The target is a HIT domain-containing protein from Pseudomonadota.

Target sequence: MSQIPSLLEKECFFVKDLPLSQLLLKNDARFLWLILVPRRENIQEIYELTEKDQSLLGQEIRELSPLLKSLHRADKLNIAAIGNIVPTLHIHMVARLKTDPLWPHPVWGDQNSVPYAQNEKEILLHRLKMFF

Starting nanobody, numbered sequentially along the chain: EVQLVESGGGLVQPGGSLRLSCAASGFTISDYNVAWFRQAPGKEREFVAESILDYGIKYGASVVGRFTMSRDDSKNTVYLQMNSLRAEDTAVYYCAAIRGWFRVDSKDYWGQGTLVTVSS

A model of the two together, with the target as the first chain:
């Protein structure tokens, strides 16, 4: 299995393995923020994945999206590949509320975070592992 | 004044059935996702089921096919029908009313629990 980049490992919790990707939860309790890390070495951009792997990634996003949106009654999903600091391909999937602290701005690049409390983390990870 | 109360627990034989209720007072349950968790003595809390508004119901792997959630918004109550009970289902069962993602506008409301014992 590919290792999760060190910075993502520090900032995220492992949830589970999906068909292509490792599913992570970003440790920022202000948002429901999932990250997909395809288990492919030396891949930085989506186009570098094989056609089959791009299809698998699309299926993962398709299956996660309705649940992600409904868990929070989100107004929008924000889905992006950024990679300016961690260049290994990873896909952000963030449920956004019009009332969240950064609306209408994207969450990427914000220097603040609010860690999950231990009991919140435990409940949330249990839920996510069972859902996906 | 705000309260979430589980009921319907008890002693039942393996293969039997119980129906748990999760009744809300002081707030409107239809605005919340509602989840059931359980905790057996000496074990960590285990996810059982969740009714997710505008999506559907998700069940834990250990209970899928045996347990069914339903909502009765007119009674401000959520139910967990537990069929084909096994000894490993013995636990205190808790419901939680969840609105938003834990930090944003969230008032997670937890009940005190109801004991289910499955024993010969």
């Amino acid at each position: 299995m590919s290792q999760i980049p060190s910075l993502l490992e520090k900032e995220c919790f492992f949830v589970k393995d999906l068909p292509l990707s490792q599913l992570l939860l970003k440790n920022d309790a202000r948002f429901l923020w999932l990250i997909l890390v395809p288990r492919r070495e030396n891949i930085q951009e989506i186009y570098e994945l094989t056609e089959k792997d791009q299809s698998l990634l699309g299926q993962e996003i398709r299956e996660l999206s309705p649940l992600l949106k409904s868990l929070h009654r989100a107004d929008k999903l924000n889905i992006a590949a950024i990679g300016n600091i961690v260049p290994t391909l990873h896909i952000h999937m963030v449920a956004r509320l019009k009332t969240d602290p950064l609306w209408p701005h994207p969450v990427w690049g914000d220097q603040n975070s609010v860690p999950y409390a231990q009991n919140e983390k435990e409940i949330l990870l249990h839920r996510l592992k069972m859902f996906f | 004044e705000v309260q979430l109360v589980e009921s319907g627990g008890g002693l039942v034989q393996p293969g039997g059935s119980l129906r748990l209720s999760c009744a809300a007072s002081g707030f409107t349950i239809s605005d919340y996702n509602v989840a059931w968790f359980r905790q057996a003595p000496g074990k960590e809390r285990e996810f059982v089921a969740e009714s997710i508004l505008d999506y559907g119901i998700k069940y834990g792997a250990s209970v899928v096919g045996r347990f069914t959630m339903s909502r009765d918004d007119s009674k401000n109550t959520v139910y967990l029908q537990m069929n084909s009970l096994r000894a490993e289902d013995t636990a205190v069962y808790y419901c939680a009313a969840i609105r938003g993602w834990f930090r944003v506008d969230s008032k997670d409301y937890w009940g005190q629990g109801t004991l289910v014992t499955v024993s010969s």

All structures and changes in binding described here come from computation, not experiment.

## Variant 1

Problem: What happens when the binder's asparagine 33 goes to histidine, tryptophan 101 to phenylalanine and arginine 103 to isoleucine?

Solution: Predicted affinity is much higher, and this variant becomes the template. In CDR1, His33 hydrogen bonds to the backbone of target Leu71, which asparagine only grazed. In CDR3, Phe101 gives up tryptophan's hydrogen bond to target Tyr116 but stays among Leu32, Leu124 and Leu128, and its backbone bonds to Leu71 and Arg127. Ile103 rests on target Leu124, where arginine made little contact. The hydrophobic fit probably improves, though no edit can be credited alone.

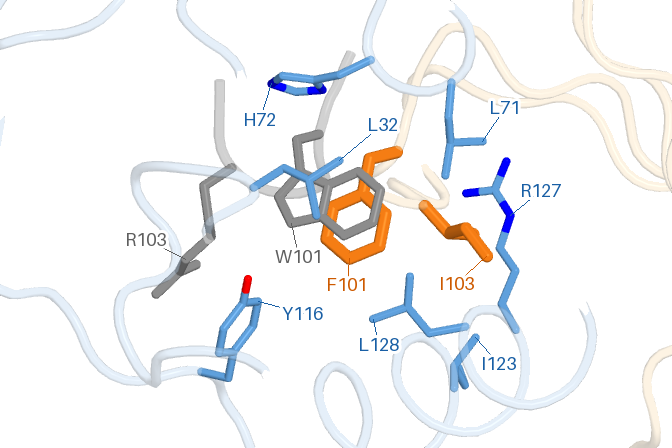
Tryptophan 101 to phenylalanine and arginine 103 to isoleucine near target Leu32, Leu71 and Arg127, with old side chains gray, new ones orange and target residues blue. Here and below, any dashes link polar atoms that lie close in one sampled model; the text follows the consensus of the predictions, so the two can differ.

## Variant 2

Problem: How does the template take leucine 53 to serine, isoleucine 98 to tryptophan and arginine 99 to tyrosine?

Solution: The edits are predicted to weaken binding greatly. Ser53 and Tyr99 both engage target Arg73, and Trp98 lies against target Arg127 as isoleucine did. However, binder Asp54 and Gly100 lose their hydrogen bonds, so the bulkier CDR3 may sit less well.

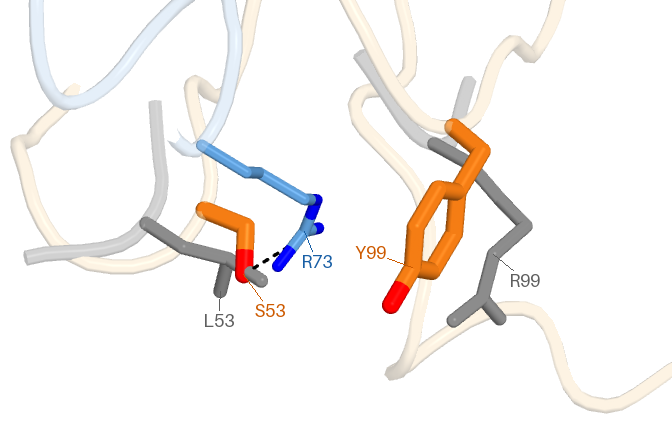
Arginine 99 to tyrosine and leucine 53 to serine beside target Arg73.

## Variant 3

Problem: What about arginine 99 to leucine, phenylalanine 102 to proline and aspartate 105 to serine?

Solution: This variant scores far below the template. Phe102 lay against target Ala29, Phe31, His72, Tyr116 and Leu124, whereas proline merely brushes Ala29. The binder's backbone bonds from position 99 to target Arg73 and from Phe101 to target Leu71 disappear, suggesting that proline distorts the loop. Position 105 stays clear of the target.

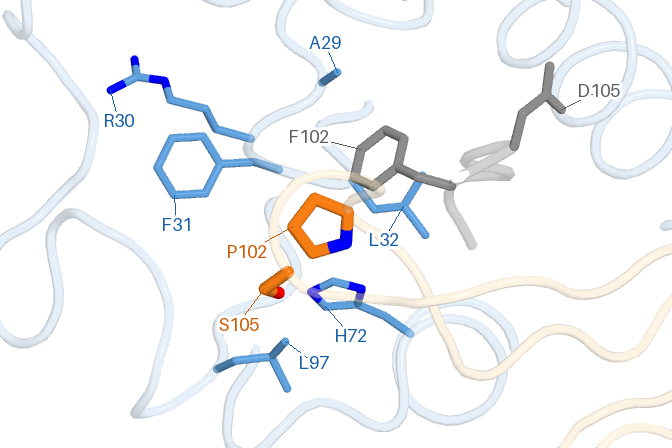
Phenylalanine 102 to proline and aspartate 105 to serine, with target Ala29, Phe31 and His72, the old binder overlaid on the new pose.

## Variant 4

Problem: What comes of aspartate 31 to glutamate, phenylalanine 101 to tryptophan and isoleucine 103 to arginine?

Solution: Predicted affinity is lower. Binder Glu31 keeps the backbone bond to target Arg73, and Trp101 regains the bond to target Tyr116. Arg103, though, loses isoleucine's contact with target Leu124, and binder Asp54 and Gly100 lose hydrogen bonds. This hints that the CDR3 edits contributed to the first variant's gain.

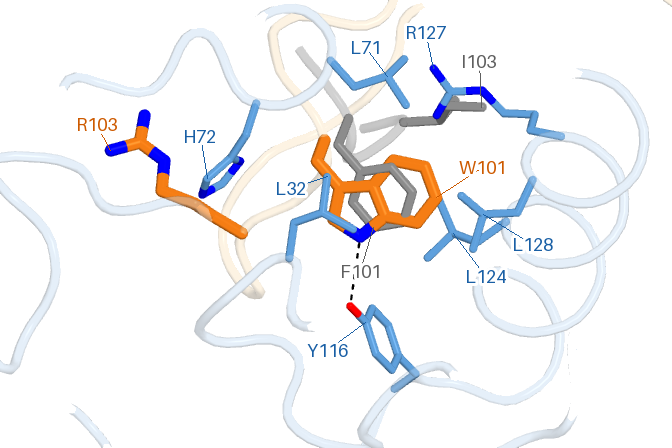
Phenylalanine 101 to tryptophan and isoleucine 103 to arginine, with target Leu71, Tyr116 and Leu124.

## Variant 5

Problem: How do leucine 53 to glutamine, tyrosine 55 to methionine and isoleucine 98 to tyrosine fare?

Solution: They are predicted to be strongly deleterious, and the binder cannot be placed reliably. In the template, CDR2's Tyr55 covers target Pro66 and Leu67, Ile98 meets target Arg127, and Leu53 is peripheral. Losing the ring at 55 or crowding 98 might be responsible.

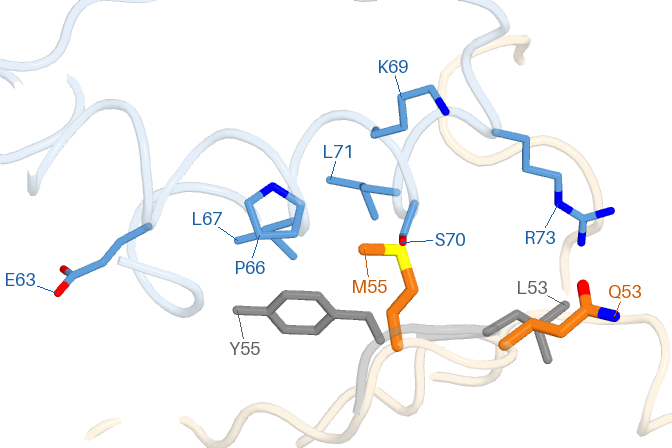
Tyrosine 55 to methionine and leucine 53 to glutamine, overlaid on the template's pose near target Pro66, Leu67 and Ser70.

## Variant 6

Problem: What follows from arginine 99 to lysine and aspartate 105 to serine?

Solution: The pair is predicted to strengthen binding and is carried into the template. Like arginine, Lys99 bonds through the backbone to target Arg73 and holds a positive charge near it. Position 105 still makes no lasting contact, while binder Tyr55 adds packing on target Ser70. Such small differences leave the gain largely unexplained.

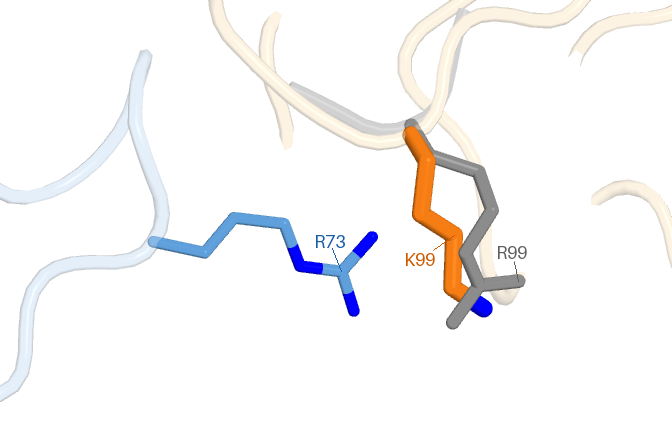
Arginine 99 to lysine beside target Arg73.

## Variant 7

Problem: What is the effect of glycine 100 to serine and phenylalanine 102 to glycine?

Solution: Predicted affinity falls steeply. Ser100 lacks glycine's backbone bond to target Arg127, and Gly102 has no side chain to replace the ring's broad packing. Target Arg73 gains a salt bridge with binder Asp54 but loses its bonds to Asp31 and Lys99, apparently a poor trade.

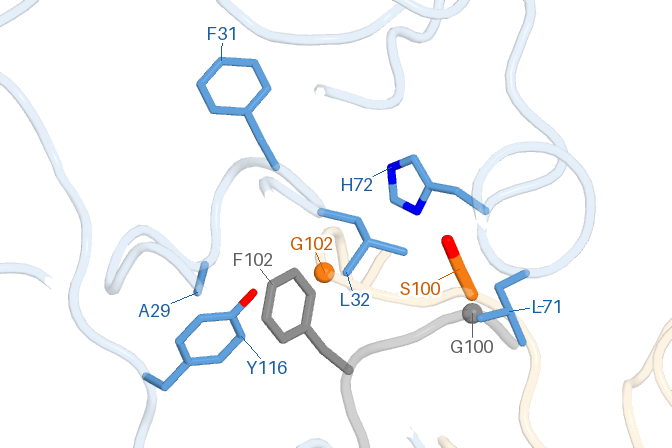
Phenylalanine 102 to glycine and glycine 100 to serine, with target Phe31, His72 and Tyr116, the old binder overlaid on the new pose.

## Variant 8

Problem: And glycine 100 to tyrosine with phenylalanine 102 to glutamate?

Solution: This variant also scores far below the template, and the pose moves. Tyr100 leans on target His72 and Arg73 instead of bonding to Arg127, while Glu102 finds no stable partner. A charge probably suits the phenylalanine's largely nonpolar site poorly, and position 100 may have little room.

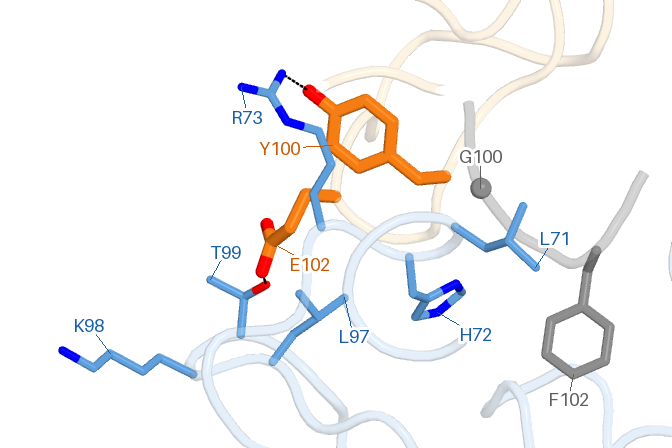
Phenylalanine 102 to glutamate and glycine 100 to tyrosine, with target His72 and Arg73, the old binder overlaid on the new pose.

## Variant 9

Problem: What do glutamate 50 to aspartate, isoleucine 52 to leucine and tyrosine 59 to phenylalanine do?

Solution: They are predicted to weaken binding severely, with no dependable pose. The template's Glu50 forms a salt bridge with target Arg127, which the shorter aspartate may not reach. Leucine's different branching could also disturb the fit of Ile52 against target Ser70 and Phe131. Tyr59 only skims target Met130.

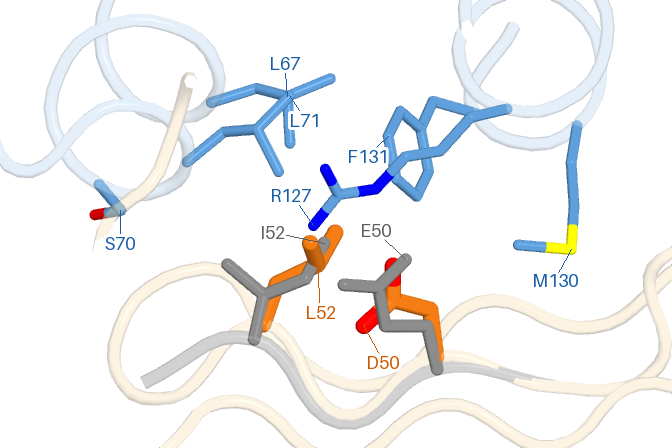
Isoleucine 52 to leucine and glutamate 50 to aspartate, overlaid on the template's pose near target Ser70, Arg127 and Phe131.

## Variant 10

Problem: How does the binder respond to tyrosine 32 to phenylalanine, isoleucine 52 to phenylalanine and tyrosine 55 to aspartate?

Solution: Predicted affinity is much lower, and the placement is uncertain. Binder Tyr32 had little contact to lose. More plausibly, a ring at 52 crowds target Phe131, or aspartate brings unwelcome charge to target Pro66 and Leu67.

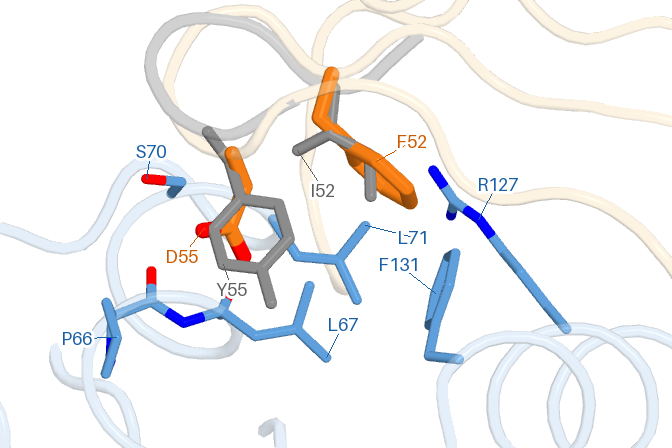
Isoleucine 52 to phenylalanine and tyrosine 55 to aspartate, overlaid on the template's pose near target Pro66, Leu67 and Phe131.

## Variant 11

Problem: Where do isoleucine 98 to glycine, phenylalanine 102 to leucine and lysine 107 to serine lead?

Solution: The set is predicted to be highly deleterious, without a trustworthy pose. It removes the side chain resting on target Arg127 and shrinks the one against target Tyr116, while Lys107 had no steady contact. Glycine might make CDR3 too flexible, but the cause is unresolved.

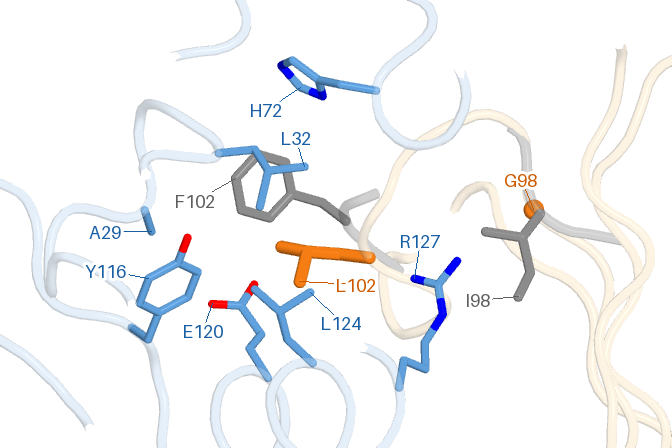
Phenylalanine 102 to leucine and isoleucine 98 to glycine, with target Tyr116, Leu124 and Arg127.

## Variant 12

Problem: What happens with histidine 33 to asparagine and phenylalanine 102 to proline?

Solution: The variant scores well below the template, a large loss. Asn33 lacks histidine's hydrogen bonds to the backbone of target Ser70 and Leu71, and Pro102 packs only against target Arg30. As with the earlier proline, binder Phe101 loses its backbone bond to Leu71, again suggesting a distorted loop.

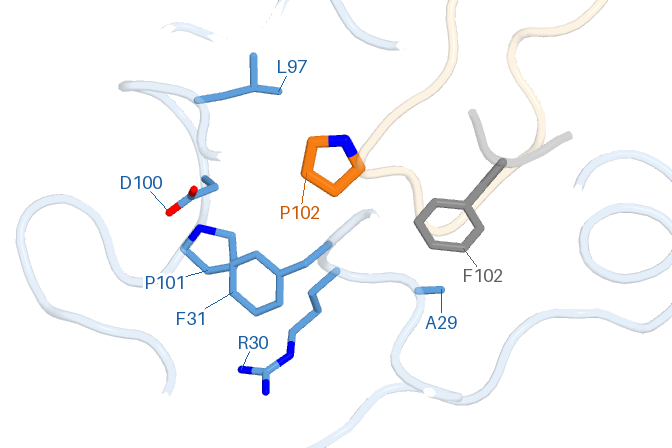
Phenylalanine 102 to proline near target Ala29, Arg30 and Phe31, the old binder overlaid on the new pose.

## Variant 13

Problem: How about aspartate 31 to glutamine, aspartate 54 to threonine and tyrosine 55 to tryptophan?

Solution: Predicted binding weakens sharply. Gln31 preserves the backbone bond to target Arg73, and Trp55 still covers target Pro66 and Leu67. However, Thr54 loses aspartate's bond to target Ser70, and Trp55 no longer packs there, which may loosen CDR2's hold on this helix.

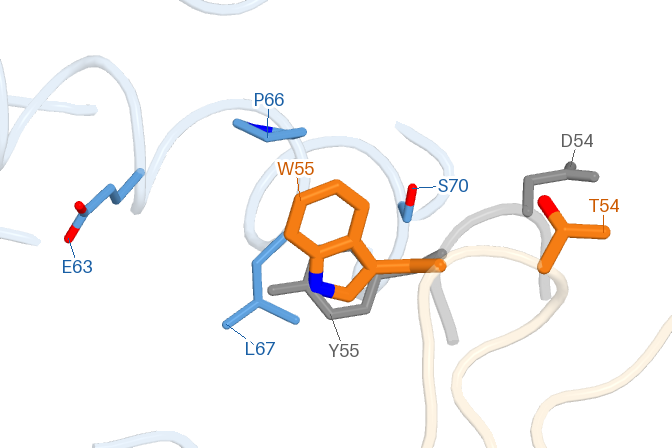
Tyrosine 55 to tryptophan and aspartate 54 to threonine, with target Pro66, Leu67 and Ser70.

## Variant 14

Problem: What results from aspartate 31 to phenylalanine, isoleucine 52 to threonine and leucine 53 to tyrosine?

Solution: Predicted affinity drops greatly, and no convincing pose emerges. Threonine offers target Phe131 less hydrophobic surface than Ile52 did, and the new rings land where Asp31 and Leu53 bordered target Arg73. Either change could unsettle the interface.

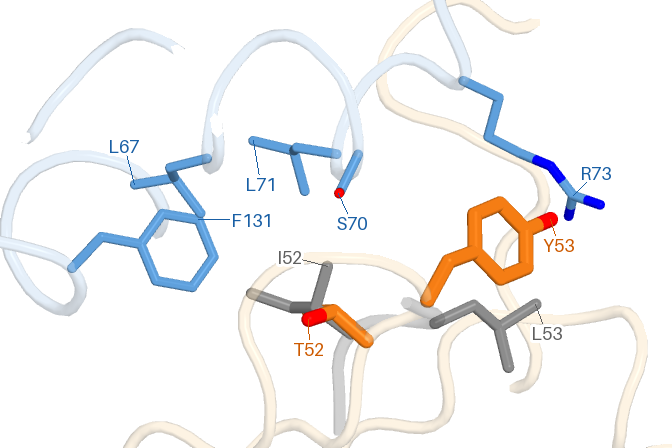
Isoleucine 52 to threonine and leucine 53 to tyrosine, overlaid on the template's pose near target Ser70, Arg73 and Phe131.

## Variant 15

Problem: What of isoleucine 98 to alanine, phenylalanine 102 to leucine and valine 104 to serine?

Solution: These edits are predicted to be beneficial, giving a new template. Ala98 leaves target Arg127, Leu102 packs on a smaller patch at target Tyr116 and Glu120, and the previously distant position 104 brushes Glu120. Binder Lys99 and Gly100 lose their backbone bonds, but framework Phe37 gains packing on target Ile123 and Arg127, and Phe47 gains a backbone bond to target His126. A slimmer CDR3 may let the framework settle closer. Leu102 also appeared in variant 11, so its context evidently matters.

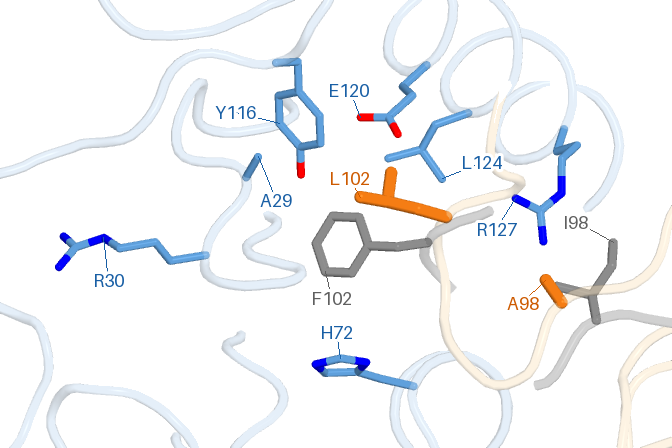
Phenylalanine 102 to leucine and isoleucine 98 to alanine, with target Tyr116, Glu120 and Arg127.

## Variant 16

Problem: How do histidine 33 to asparagine and glutamate 50 to glycine play out?

Solution: They score far below the template, with the binder's position in doubt. Glycine cannot form Glu50's salt bridge to target Arg127 or pack on Phe131, and asparagine probably gives up His33's hold on target Leu71.

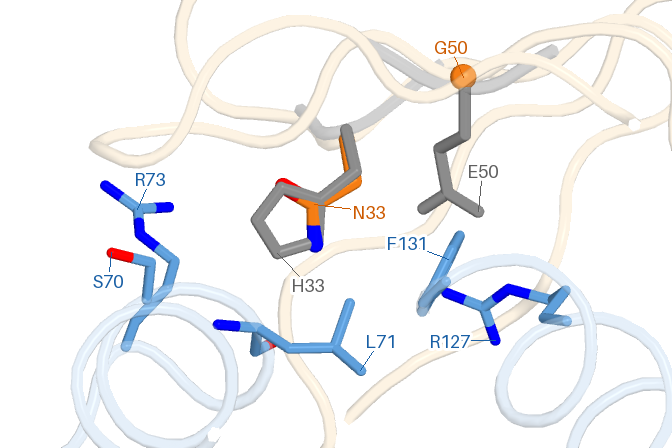
Histidine 33 to asparagine and glutamate 50 to glycine, overlaid on the template's pose near target Leu71, Arg127 and Phe131.

## Variant 17

Problem: What is the outcome of leucine 53 to methionine, aspartate 54 to valine and leucine 102 to alanine?

Solution: Predicted affinity is far lower, and the pose is unreliable. Leu53 made little contact, but valine may disrupt Asp54's backbone bond to target Ser70, and alanine is probably too short to cover target Tyr116 and Glu120.

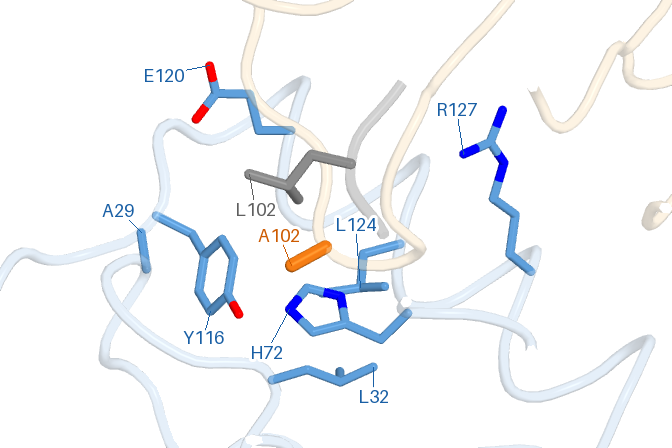
Leucine 102 to alanine, with target Tyr116, Glu120 and Leu124.

## What the target wants

Variant 15 is the best design overall, with a confidently modelled interface and much higher predicted affinity than the start.

Final sequence: EVQLVESGGGLVQPGGSLRLSCAASGFTISDYHVAWFRQAPGKEREFVAESILDYGIKYGASVVGRFTMSRDDSKNTVYLQMNSLRAEDTAVYYCAAAKGFLISSSKDYWGQGTLVTVSS

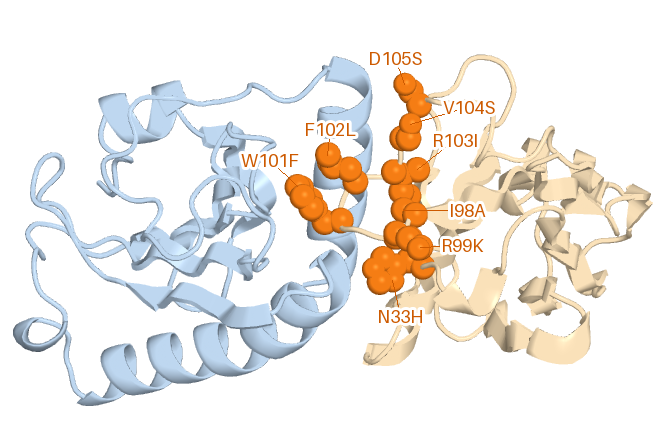
The final complex, with the target pale blue, the binder pale orange and side chains that differ from the start as orange spheres.

The predictions favor hydrophobic residues at the CDR3 tip: Phe101 among target Leu32, Leu71 and Leu124, Leu102 against Tyr116, and Ile103 against Ile123 and Arg127. Alongside them, a small residue at binder position 98 goes with closer framework packing on the target's C-terminal helix.

They also favor keeping the binder's Glu50 for target Arg127, His33 and Asp54 for hydrogen bonds at target Leu71 and Ser70, Ile52 against target Phe131, and Tyr55 over target Pro66 and Leu67.

Edits were always combined, so individual lessons are inferences. Still, the predictions disfavor bulky rings at binder position 98, replacing Gly100, putting proline, a charge or a tiny side chain at 102, and reworking those CDR2 contacts, even conservatively.